# A nanobody against a DUF1573 domain-containing protein: mutations at the modelled interface

The target is a DUF1573 domain-containing protein from Bacteroidota, and the binder is a 120-residue nanobody. Both chains are numbered sequentially from their first residue. Structures and outcomes alike are computed, not measured, and whether any of these designs binds is unknown.

Target sequence: MTPNSPISTGEGDAPVTPVGPTTNMTFDEMTFDFGTVNDGEKVRHAYKFKNTGNEPLIISNATGSCGCTVPQWPQDPIAPGATGEIMVEFDSKNKPGRQTKTVTITANTNPVTTRLTITGEVAGGAAVQ

Starting nanobody: QVQLQESGGGLVQAGGSLRLSCAASGRTDGIILMAWFRQTPGKEREFVAAISLRSGITLYADSVKGRLTISRGNAKNTVSLQMNVLKPDDTAVYYCAAYDFRGNNITRYWGQGTQVTVSS

Predicted starting complex, target first:
């Protein structure tokens, strides 16, 4: 057993199993379908999770697949058994049609990345008559 | 490297109090979180409490909430665990931990542990 091993994000082709103090971040749902919104509407959704492991959960980063998809995540550690949320905002401006966007979360978990999905239909903007 | 030194363990009667201390030394500039874990024979170490050195936010296991208080000590990179209304079930080796965070890399260091024994 290597008690003081670092946790690092992997490089290369395959998911990397982290070494070091890991825990589990369990989401209620990882995909949110916003149905249909009009072009220009902003969609906000909270992805709720629980730290189901035995270590403090530390989220080091979260990034959207595009600038139109912006996550907010807890900056402080989350105790074993405690809950938190990732707030995601999707801006539908100039994005008509079926949209599927992701948020990639980096944390002391196995695997080190977790992906959330926001999806739905953006109705084309109505021409101002 | 980071070295952790615990102190303050001992024998105490049920209902009593004890104060543990932990000091970090060495390359401490990346430590963002210090914590206490405890371990009884035959069981895995379990989380007790933590404090963020950045924000001061404290975290507690449900089993100790309201009885144990983690705080920063007066010295740099020192934390204390005030243990009140102690129960025989609190008997364990208590380990200090420090979480060193550099970019996306998190390293945890352990102290050698200090025994707490609560007599009925």
């Amino acid at each position: 057993m290597t008690p003081n091993s670092p946790i690092s994000t992997g490089e290369g082709d395959a998911p990397v199993t982290p070494v070091g103090p890991t825990t589990n971040m369990t989401f209620d749902e990882m995909t949110f379908d916003f149905g249909t919104v009009n072009d220009g509407e902003k969609v906000r959704h909270a992805y709720k999770f629980k730290n189901t492991g035995n270590e403090p959960l530390i989220i080091s980063n979260a990034t959207g697949s595009c600038g139109c998809t912006v996550p907010q995540w807890p900056q402080d550690p989350i105790a074993p058994g405690a809950t938190g949320e990732i707030m995601v905002e999707f801006d539908s401006k100039n994005k008509p049609g079926r949209q599927t966007k992701t948020v990639t979360i980096t944390a002391n978990t196995n695997p080190v990345t977790t992906r959330l999905t926001i999806t739905g239909e953006v109705a084309g903007g109505a021409a101002v008559q | 490297q980071v070295q952790l030194q615990e102190s303050g363990g001992g024998l105490v009667q049920a209902g009593g109090s004890l104060r543990l201390s932990c000091a970090a030394s060495g390359r401490t500039d990346g430590i963002i979180l210090m914590a206490w874990f405890r371990q009884t024979p035959g069981k895995e170490r379990e989380f007790v409490a933590a404090i963020s050195l950045r924000s001061g936010i404290t975290l507690y296991a449900d089993s100790v909430k309201g009885r144990l208080t983690i705080s920063r000590g007066n010295a740099k990179n020192t934390v204390s665990l005030q243990m009140n209304v102690l129960k025989p079930d609190d008997t364990a080796v208590y380990y200090c931990a420090a979480y060193d965070f550099r970019g996306n890399n998190i390293t945890r260091y352990w102290g050698q542990g200090t025994q707490v024994t609560v007599s009925s």

In the starting model, the nanobody sits on a largely nonpolar, proline-rich surface formed mostly by target loops. From CDR1, Leu33 packs against the target's Pro56 and Pro77. The framework residue Phe37 lies on target Glu55, and Phe47 covers target Pro56 and Pro80. In CDR2, Ser55 hydrogen-bonds to target Asp76, Ile57 rests on that same aspartate, and Leu59 packs against target Pro77 and Ala79.

CDR3 supplies the rest. Tyr99 packs on target Pro21 and hydrogen-bonds to target Glu55, while Phe101 packs on target Ser60 and Asn104 hydrogen-bonds to it. Ile106 packs on target Ile58 and Asn108. Arg108 packs on target Pro21 and forms a salt bridge with target Glu55. Each mutant below is built on the running best and compared with it.

## 1. N104G and R108L

This mutant changes two CDR3 residues, N104G and R108L. The modelled interface improves, and both mutations are carried forward. The contacts do not explain why. Asn104 gives up its hydrogen bond to target Ser60, and Gly104 only grazes that residue and Thr106. Arg108 gives up its salt bridge with target Glu55, and Leu108 makes only light contact with target Thr17, Pro18, Pro21 and Glu55. The pose shifts, and binder Tyr99 no longer packs on target Pro21. Because the mutations come together, neither can be credited alone.

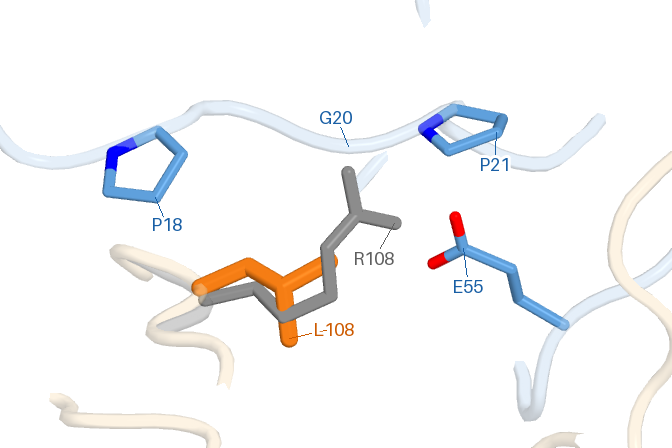
Close-up of R108L, with the old binder laid onto the new pose; old side chain gray, new one orange, and target residues Pro18, Gly20, Pro21 and Glu55 blue. In every panel, a dashed line is a polar contact in that particular model; the discussion ignores those that don't recur across predictions.

## 2. Y99F and L108F

Two CDR3 positions become phenylalanine here, through Y99F and L108F. Computed binding goes down sharply, so the running best keeps Tyr99 and Leu108. In the running best, Tyr99 hydrogen-bonds to target Glu55 and packs on target Ile58. Phe99 still packs on Ile58 and adds Pro21, but phenylalanine has no hydroxyl, and the hydrogen bond is gone. Phe108 packs on target Gly20, Pro21 and Asn108, far more than Leu108 touched. The pose shifts again, and Ile106 trades target Ile58 for Ala107. The lost polar contact may contribute to the decline, though the paired changes cannot be separated.

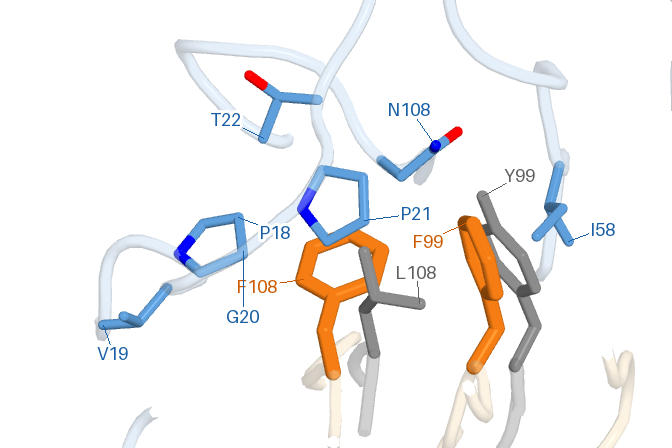
Close-up of L108F and Y99F, with target residues Pro18, Val19, Gly20, Pro21, Thr22, Ile58 and Asn108.

## 3. I57F

The single mutation I57F enlarges a nonpolar side chain in CDR2. The modelled interface is essentially unchanged, and Ile57 stays in the running best. Ile57 packs on target Asp76; Phe57 does the same and also reaches target Pro77. The likely reading is that one nonpolar side chain stands in for another here, with the extra contact bringing no clear benefit.

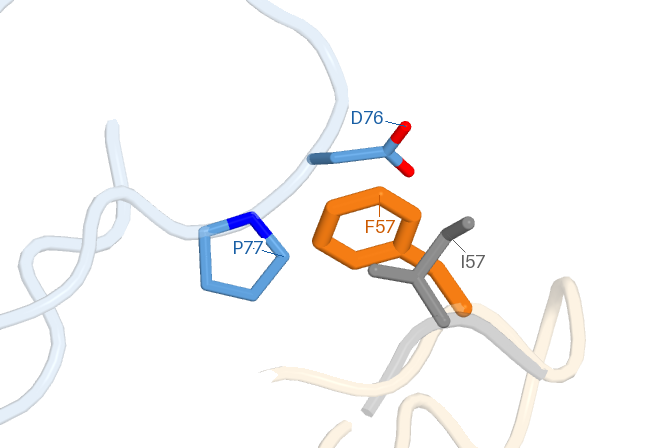
Close-up of I57F, with target residues Asp76 and Pro77.

## 4. Y99L and F101L

Y99L and F101L replace two aromatic CDR3 residues with leucine. The modelled interface deteriorates severely, and neither mutation is kept. Before the change, Tyr99 hydrogen-bonds to target Glu55 and packs on target Ile58, while Phe101 packs on target Ser60. Afterwards the placement of the nanobody is too uncertain for new contacts to be read. Leucine offers neither an aromatic ring nor a hydroxyl, which may matter here, but the model does not show which substitution does the greater harm.

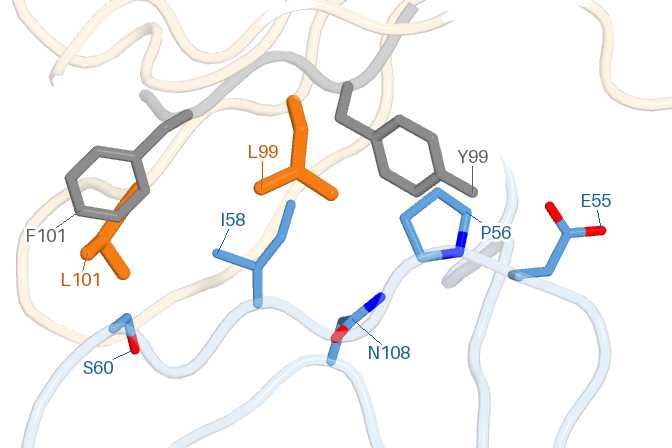
Close-up of Y99L and F101L, with target residues Glu55, Pro56, Ile58, Ser60 and Asn108.

## 5. I106S and Y109F

Near the end of CDR3, this mutant combines I106S with Y109F. Computed binding drops a long way, and the running best retains Ile106 and Tyr109. Ile106 packs on target Ile58 and Asn108, whereas Ser106 has only a faint contact with Asn108. Tyr109 starts with a marginal touch on target Thr17, and Phe109 has no lasting contact. Phe101 picks up packing on target Ile58, without rescuing the result. A plausible reason is that serine is too small and polar to replace isoleucine's nonpolar packing, although Y109F may also contribute.

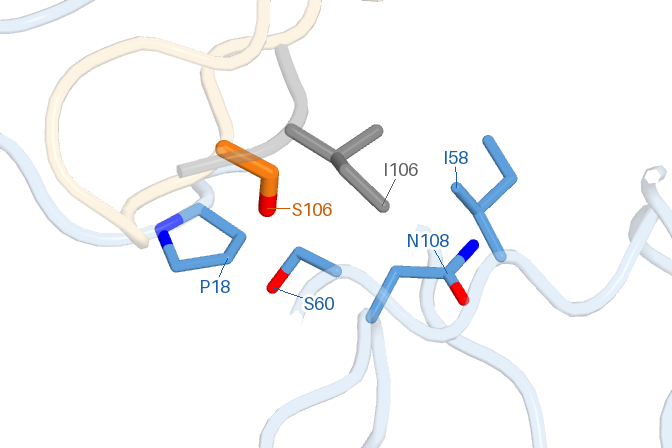
Close-up of I106S, with target residues Pro18, Ile58, Ser60 and Asn108.

## 6. T107S and L108S

T107S and L108S place two serines side by side in CDR3. The modelled interface improves, and the pair enters the running best. Thr107 had no lasting contact with the target; the side chain of Ser107 hydrogen-bonds to the backbone of target Val19, and the residue packs on that valine as well. Leu108 made only light contacts, while Ser108 pairs with Val19 through a backbone-to-backbone hydrogen bond. The pose shifts too. These added polar contacts probably support the gain, but it belongs to the pair and cannot be divided between them.

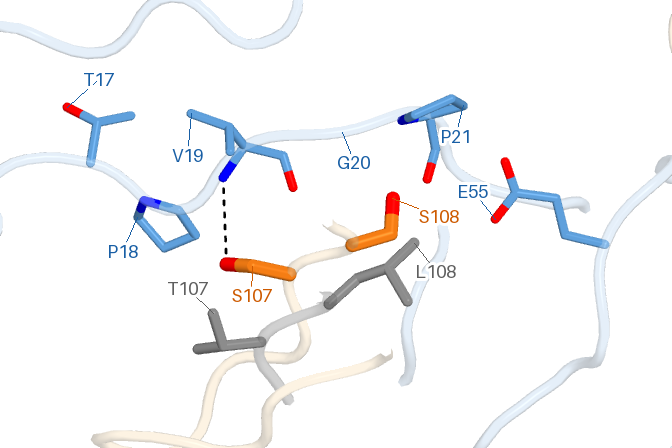
Close-up of L108S and T107S, with target residues Thr17, Pro18, Val19, Gly20, Pro21 and Glu55.

## 7. N105L

N105L is a lone mutation in CDR3, next to the serine pair. Computed binding goes up, and Leu105 joins the running best. Asn105 and Leu105 both pack on target Pro18, so the listed partner is the same. The improvement plausibly reflects a better match in polarity: leucine is nonpolar, like the proline it meets, whereas asparagine carries a polar amide.

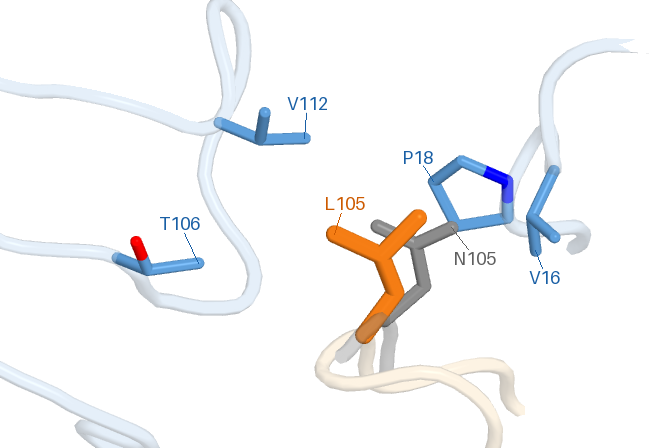
Close-up of N105L, with target residues Val16, Pro18, Thr106 and Val112.

## 8. I106V and S108Y

This mutant pairs a slight trim, I106V, with a large enlargement, S108Y. The modelled interface deteriorates badly, leaving Ile106 and Ser108 in place. In the running best, Ile106 packs on target Ile58, Ser60 and Asn108; Val106 keeps only Ile58. Tyr108 packs on target Gly20 and Pro21 but loses the backbone pairing with Val19. With a shift in pose, Leu105 comes away from target Pro18, and Ser107 loses both its contacts with Val19. The bulk of tyrosine may be what disturbs the neighboring residues, though the smaller Val106 is a second possible cause.

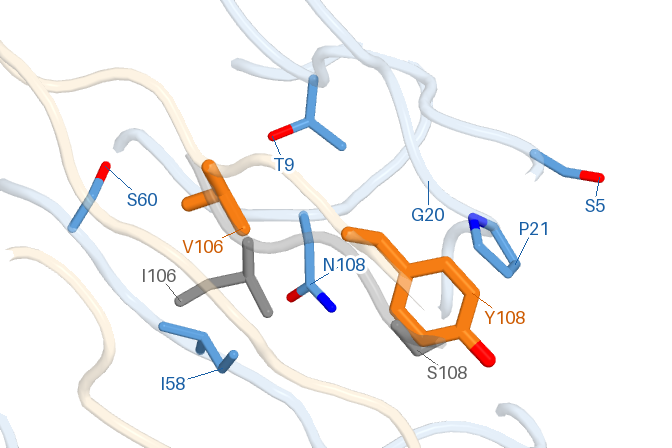
Close-up of I106V and S108Y, with target residues Ser5, Thr9, Gly20, Pro21, Ile58, Ser60 and Asn108.

## 9. F101H and S108Y

S108Y returns, this time alongside F101H in the same loop. Computed binding again falls far, and both mutations are dropped. His101 still packs on target Ser60, as Phe101 does. Tyr108 retains the backbone pairing with target Val19, packs on Gly20 and Pro21, and gains hydrogen bonds to the backbone of Pro21 and to Glu55 and Asn108. Yet Leu105 loses target Pro18, Ser107 loses its hydrogen bond to Val19, and Tyr109 no longer packs on Val19. Leu59 gains packing on target Pro56. Tyrosine's size may again come at the neighbors' expense, but the longer contact list by itself would not predict this result.

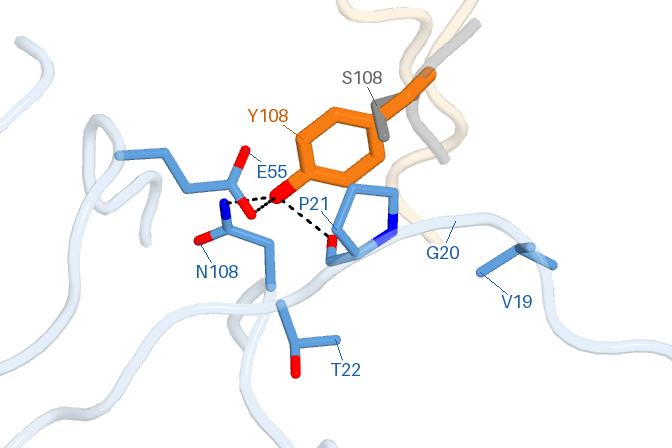
Close-up of S108Y, with target residues Val19, Gly20, Pro21, Thr22, Glu55 and Asn108.

## 10. L59H and S108I

L59H alters CDR2 while S108I alters CDR3. The modelled interface worsens greatly, and the running best remains as it was. Leu59 normally packs on target Pro77 and Ala79, and Ser108 pairs with the backbone of Val19. The mutant's pose is too poorly defined to show what replaces these contacts. Histidine is more polar than leucine and may suit the nonpolar Pro77 and Ala79 less well, but the effect of S108I is not separable.

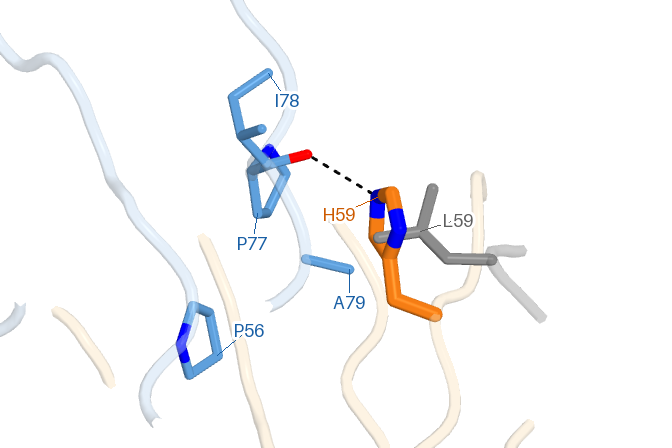
Close-up of L59H, with target residues Pro56, Pro77, Ile78 and Ala79.

## 11. L105N and S107T

L105N and S107T restore the starting residues at two CDR3 positions. Computed binding goes down, so Leu105 and Ser107 stay. Asn105 reaches only the edge of target Val16, where Leu105 packs on Pro18. Thr107 brushes target Val19 without the hydrogen bond or packing of Ser107. Elsewhere, the backbone hydrogen bonds from Gly104 to target Ser60 and from Ser108 to Val19 disappear, along with Tyr109's packing on Val19. The loss of nonpolar packing at position 105 fits the decline, but S107T may share responsibility.

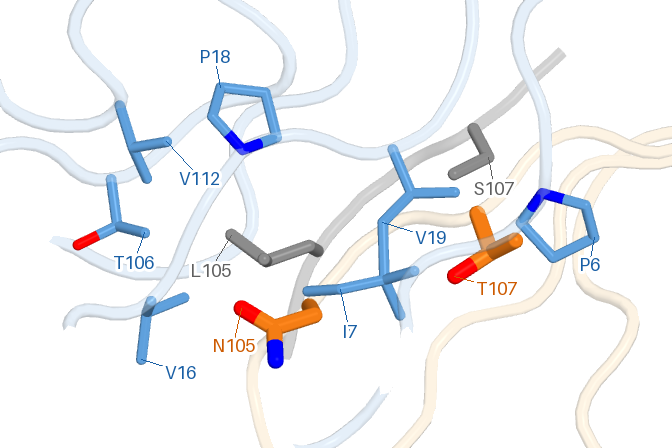
Close-up of L105N and S107T, with target residues Pro6, Ile7, Val16, Pro18, Val19, Thr106 and Val112.

## 12. I106T and S108W

In CDR3, I106T introduces a polar side chain and S108W a very large aromatic one. The modelled interface deteriorates markedly, and neither change is adopted. Thr106 has no lasting target contact, in place of Ile106's packing on target Ile58, Ser60 and Asn108. Trp108 packs on target Gly20, Pro21 and Ile58 and hydrogen-bonds to the backbone of Pro21, but the Val19 backbone pairing is lost. As the pose shifts, Phe37 moves from target Glu55 to Pro21, Leu33 loses Pro56, and Phe47 loses Pro80. Leu59 gains Pro56, and Tyr95 gains Pro3. Tryptophan's bulk may help drive this rearrangement, with the loss at position 106 adding to the damage.

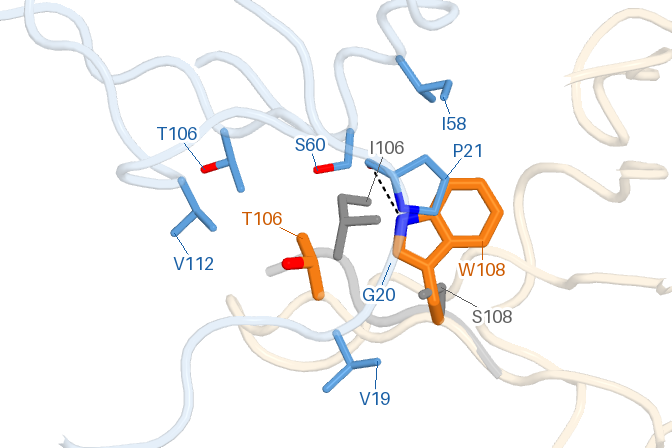
Close-up of S108W and I106T, with the old binder laid onto the new pose and target residues Val19, Gly20, Pro21, Ile58, Ser60, Thr106 and Val112.

## 13. L33F and Y99W

L33F in CDR1 and Y99W in CDR3 both introduce larger aromatic side chains. Computed binding declines steeply, and the running best keeps Leu33 and Tyr99. Leu33 packs on target Pro56, Ile58 and Pro77, while Tyr99 packs on Ile58 and hydrogen-bonds to Glu55. The new pose is not settled enough to say what either replacement does. Added size may be poorly tolerated where both residues meet target Ile58, but this remains tentative, as does any division of blame.

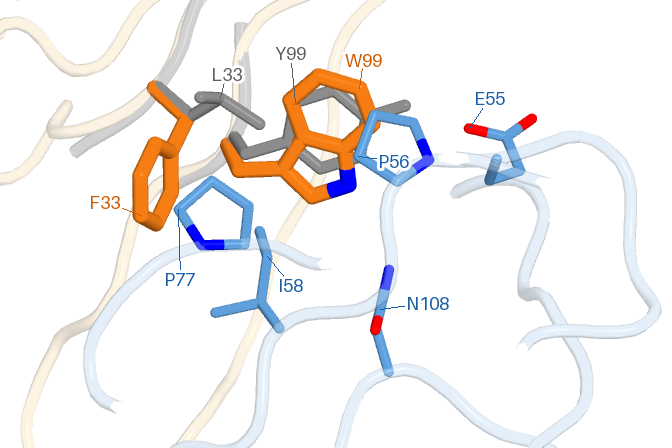
Close-up of Y99W and L33F, with the mutant laid onto the earlier design's pose and target residues Glu55, Pro56, Ile58, Pro77 and Asn108.

## 14. S108V

S108V tests position 108 on its own. The modelled interface deteriorates, and Ser108 is retained. Val108 packs on target Gly20 and Pro21, but the backbone pairing with Val19 is lost and the pose shifts. Tyr109 loses its packing on target Val19 and Trp110 its packing on Glu55, while Leu59 gains Pro56. The larger, nonpolar valine probably gains local packing at the cost of contacts around it.

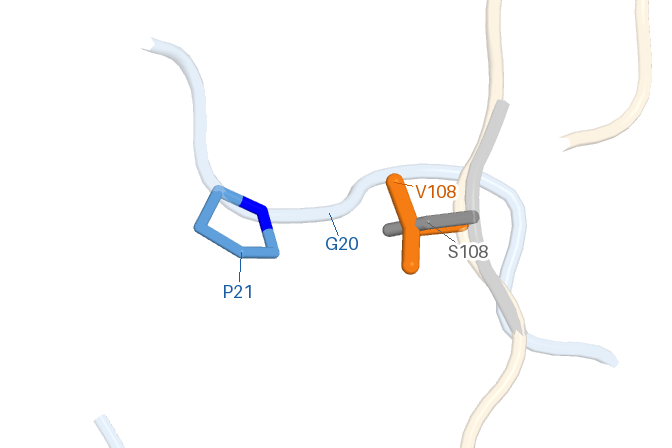
Close-up of S108V, with the old binder laid onto the new pose and target residues Gly20 and Pro21.

## 15. S55G and S108L

S55G removes a CDR2 side chain, and S108L enlarges one in CDR3. Computed binding goes down, and both serines remain. Gly55 cannot replace Ser55's hydrogen bond to target Asp76, because glycine has no side chain to offer. Leu108 packs on target Pro21 but loses the backbone pairing with Val19. Gly104 also loses its backbone hydrogen bond to target Ser60, Leu105 its packing on Pro18, and Ser107 its hydrogen bond to Val19. Either mutation could contribute to the decline.

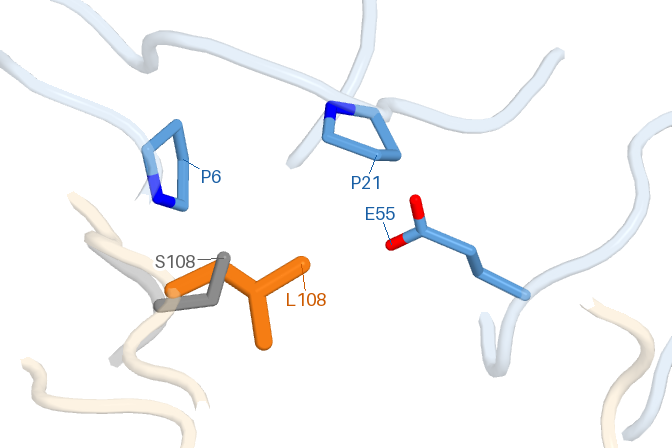
Close-up of S108L, with the old binder laid onto the new pose and target residues Pro6, Pro21 and Glu55.

## The best design

The best design is the mutant reached with N105L. It differs from the start by N104G, N105L, T107S and R108S, and its modelled interface is far better than the starting one, with a confidently predicted pose.

Final nanobody: QVQLQESGGGLVQAGGSLRLSCAASGRTDGIILMAWFRQTPGKEREFVAAISLRSGITLYADSVKGRLTISRGNAKNTVSLQMNVLKPDDTAVYYCAAYDFRGGLISSYWGQGTQVTVSS

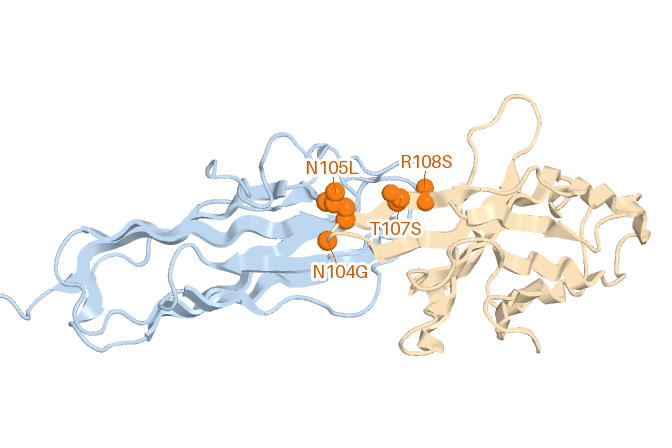
The whole final complex, with the target pale blue, the binder pale orange, and the side chains that differ from the start shown as orange spheres.

## What this target wants from a binder

The predictions favor a nonpolar surface against the target's prolines and Ile58, supported by a few well-placed polar contacts. In CDR3, leucine at position 105 is the clearest preference: alone, it improves on asparagine against target Pro18. Isoleucine at 106 appears valuable for packing on target Ile58, Ser60 and Asn108. Serine, valine and threonine there all accompany large losses, though always beside another mutation.

Position 108 favors a small serine, whose backbone pairs with target Val19. Valine alone is worse, and larger residues fare poorly in combinations, even when they gain contacts of their own. Serine at 107 is favored together with Ser108, as its side chain reaches the Val19 backbone. Glycine at 104 arrives in a favorable pair, so its own share is unknown.

Tyrosine at 99 looks important for combining packing on target Ile58 with a hydrogen bond to Glu55; phenylalanine, leucine and tryptophan all appear in much weaker mutants, but never alone. Phe101, Leu33 and Leu59 are also best left alone on present evidence, with the same caution. In CDR2, Ser55 offers a hydrogen bond to target Asp76, while position 57 accepts isoleucine or phenylalanine about equally.

The predictions advise against bulk at 108, polar replacements for nonpolar residues facing the prolines or Ile58, and judging a mutation by its new contacts alone. What the neighboring residues lose can matter more.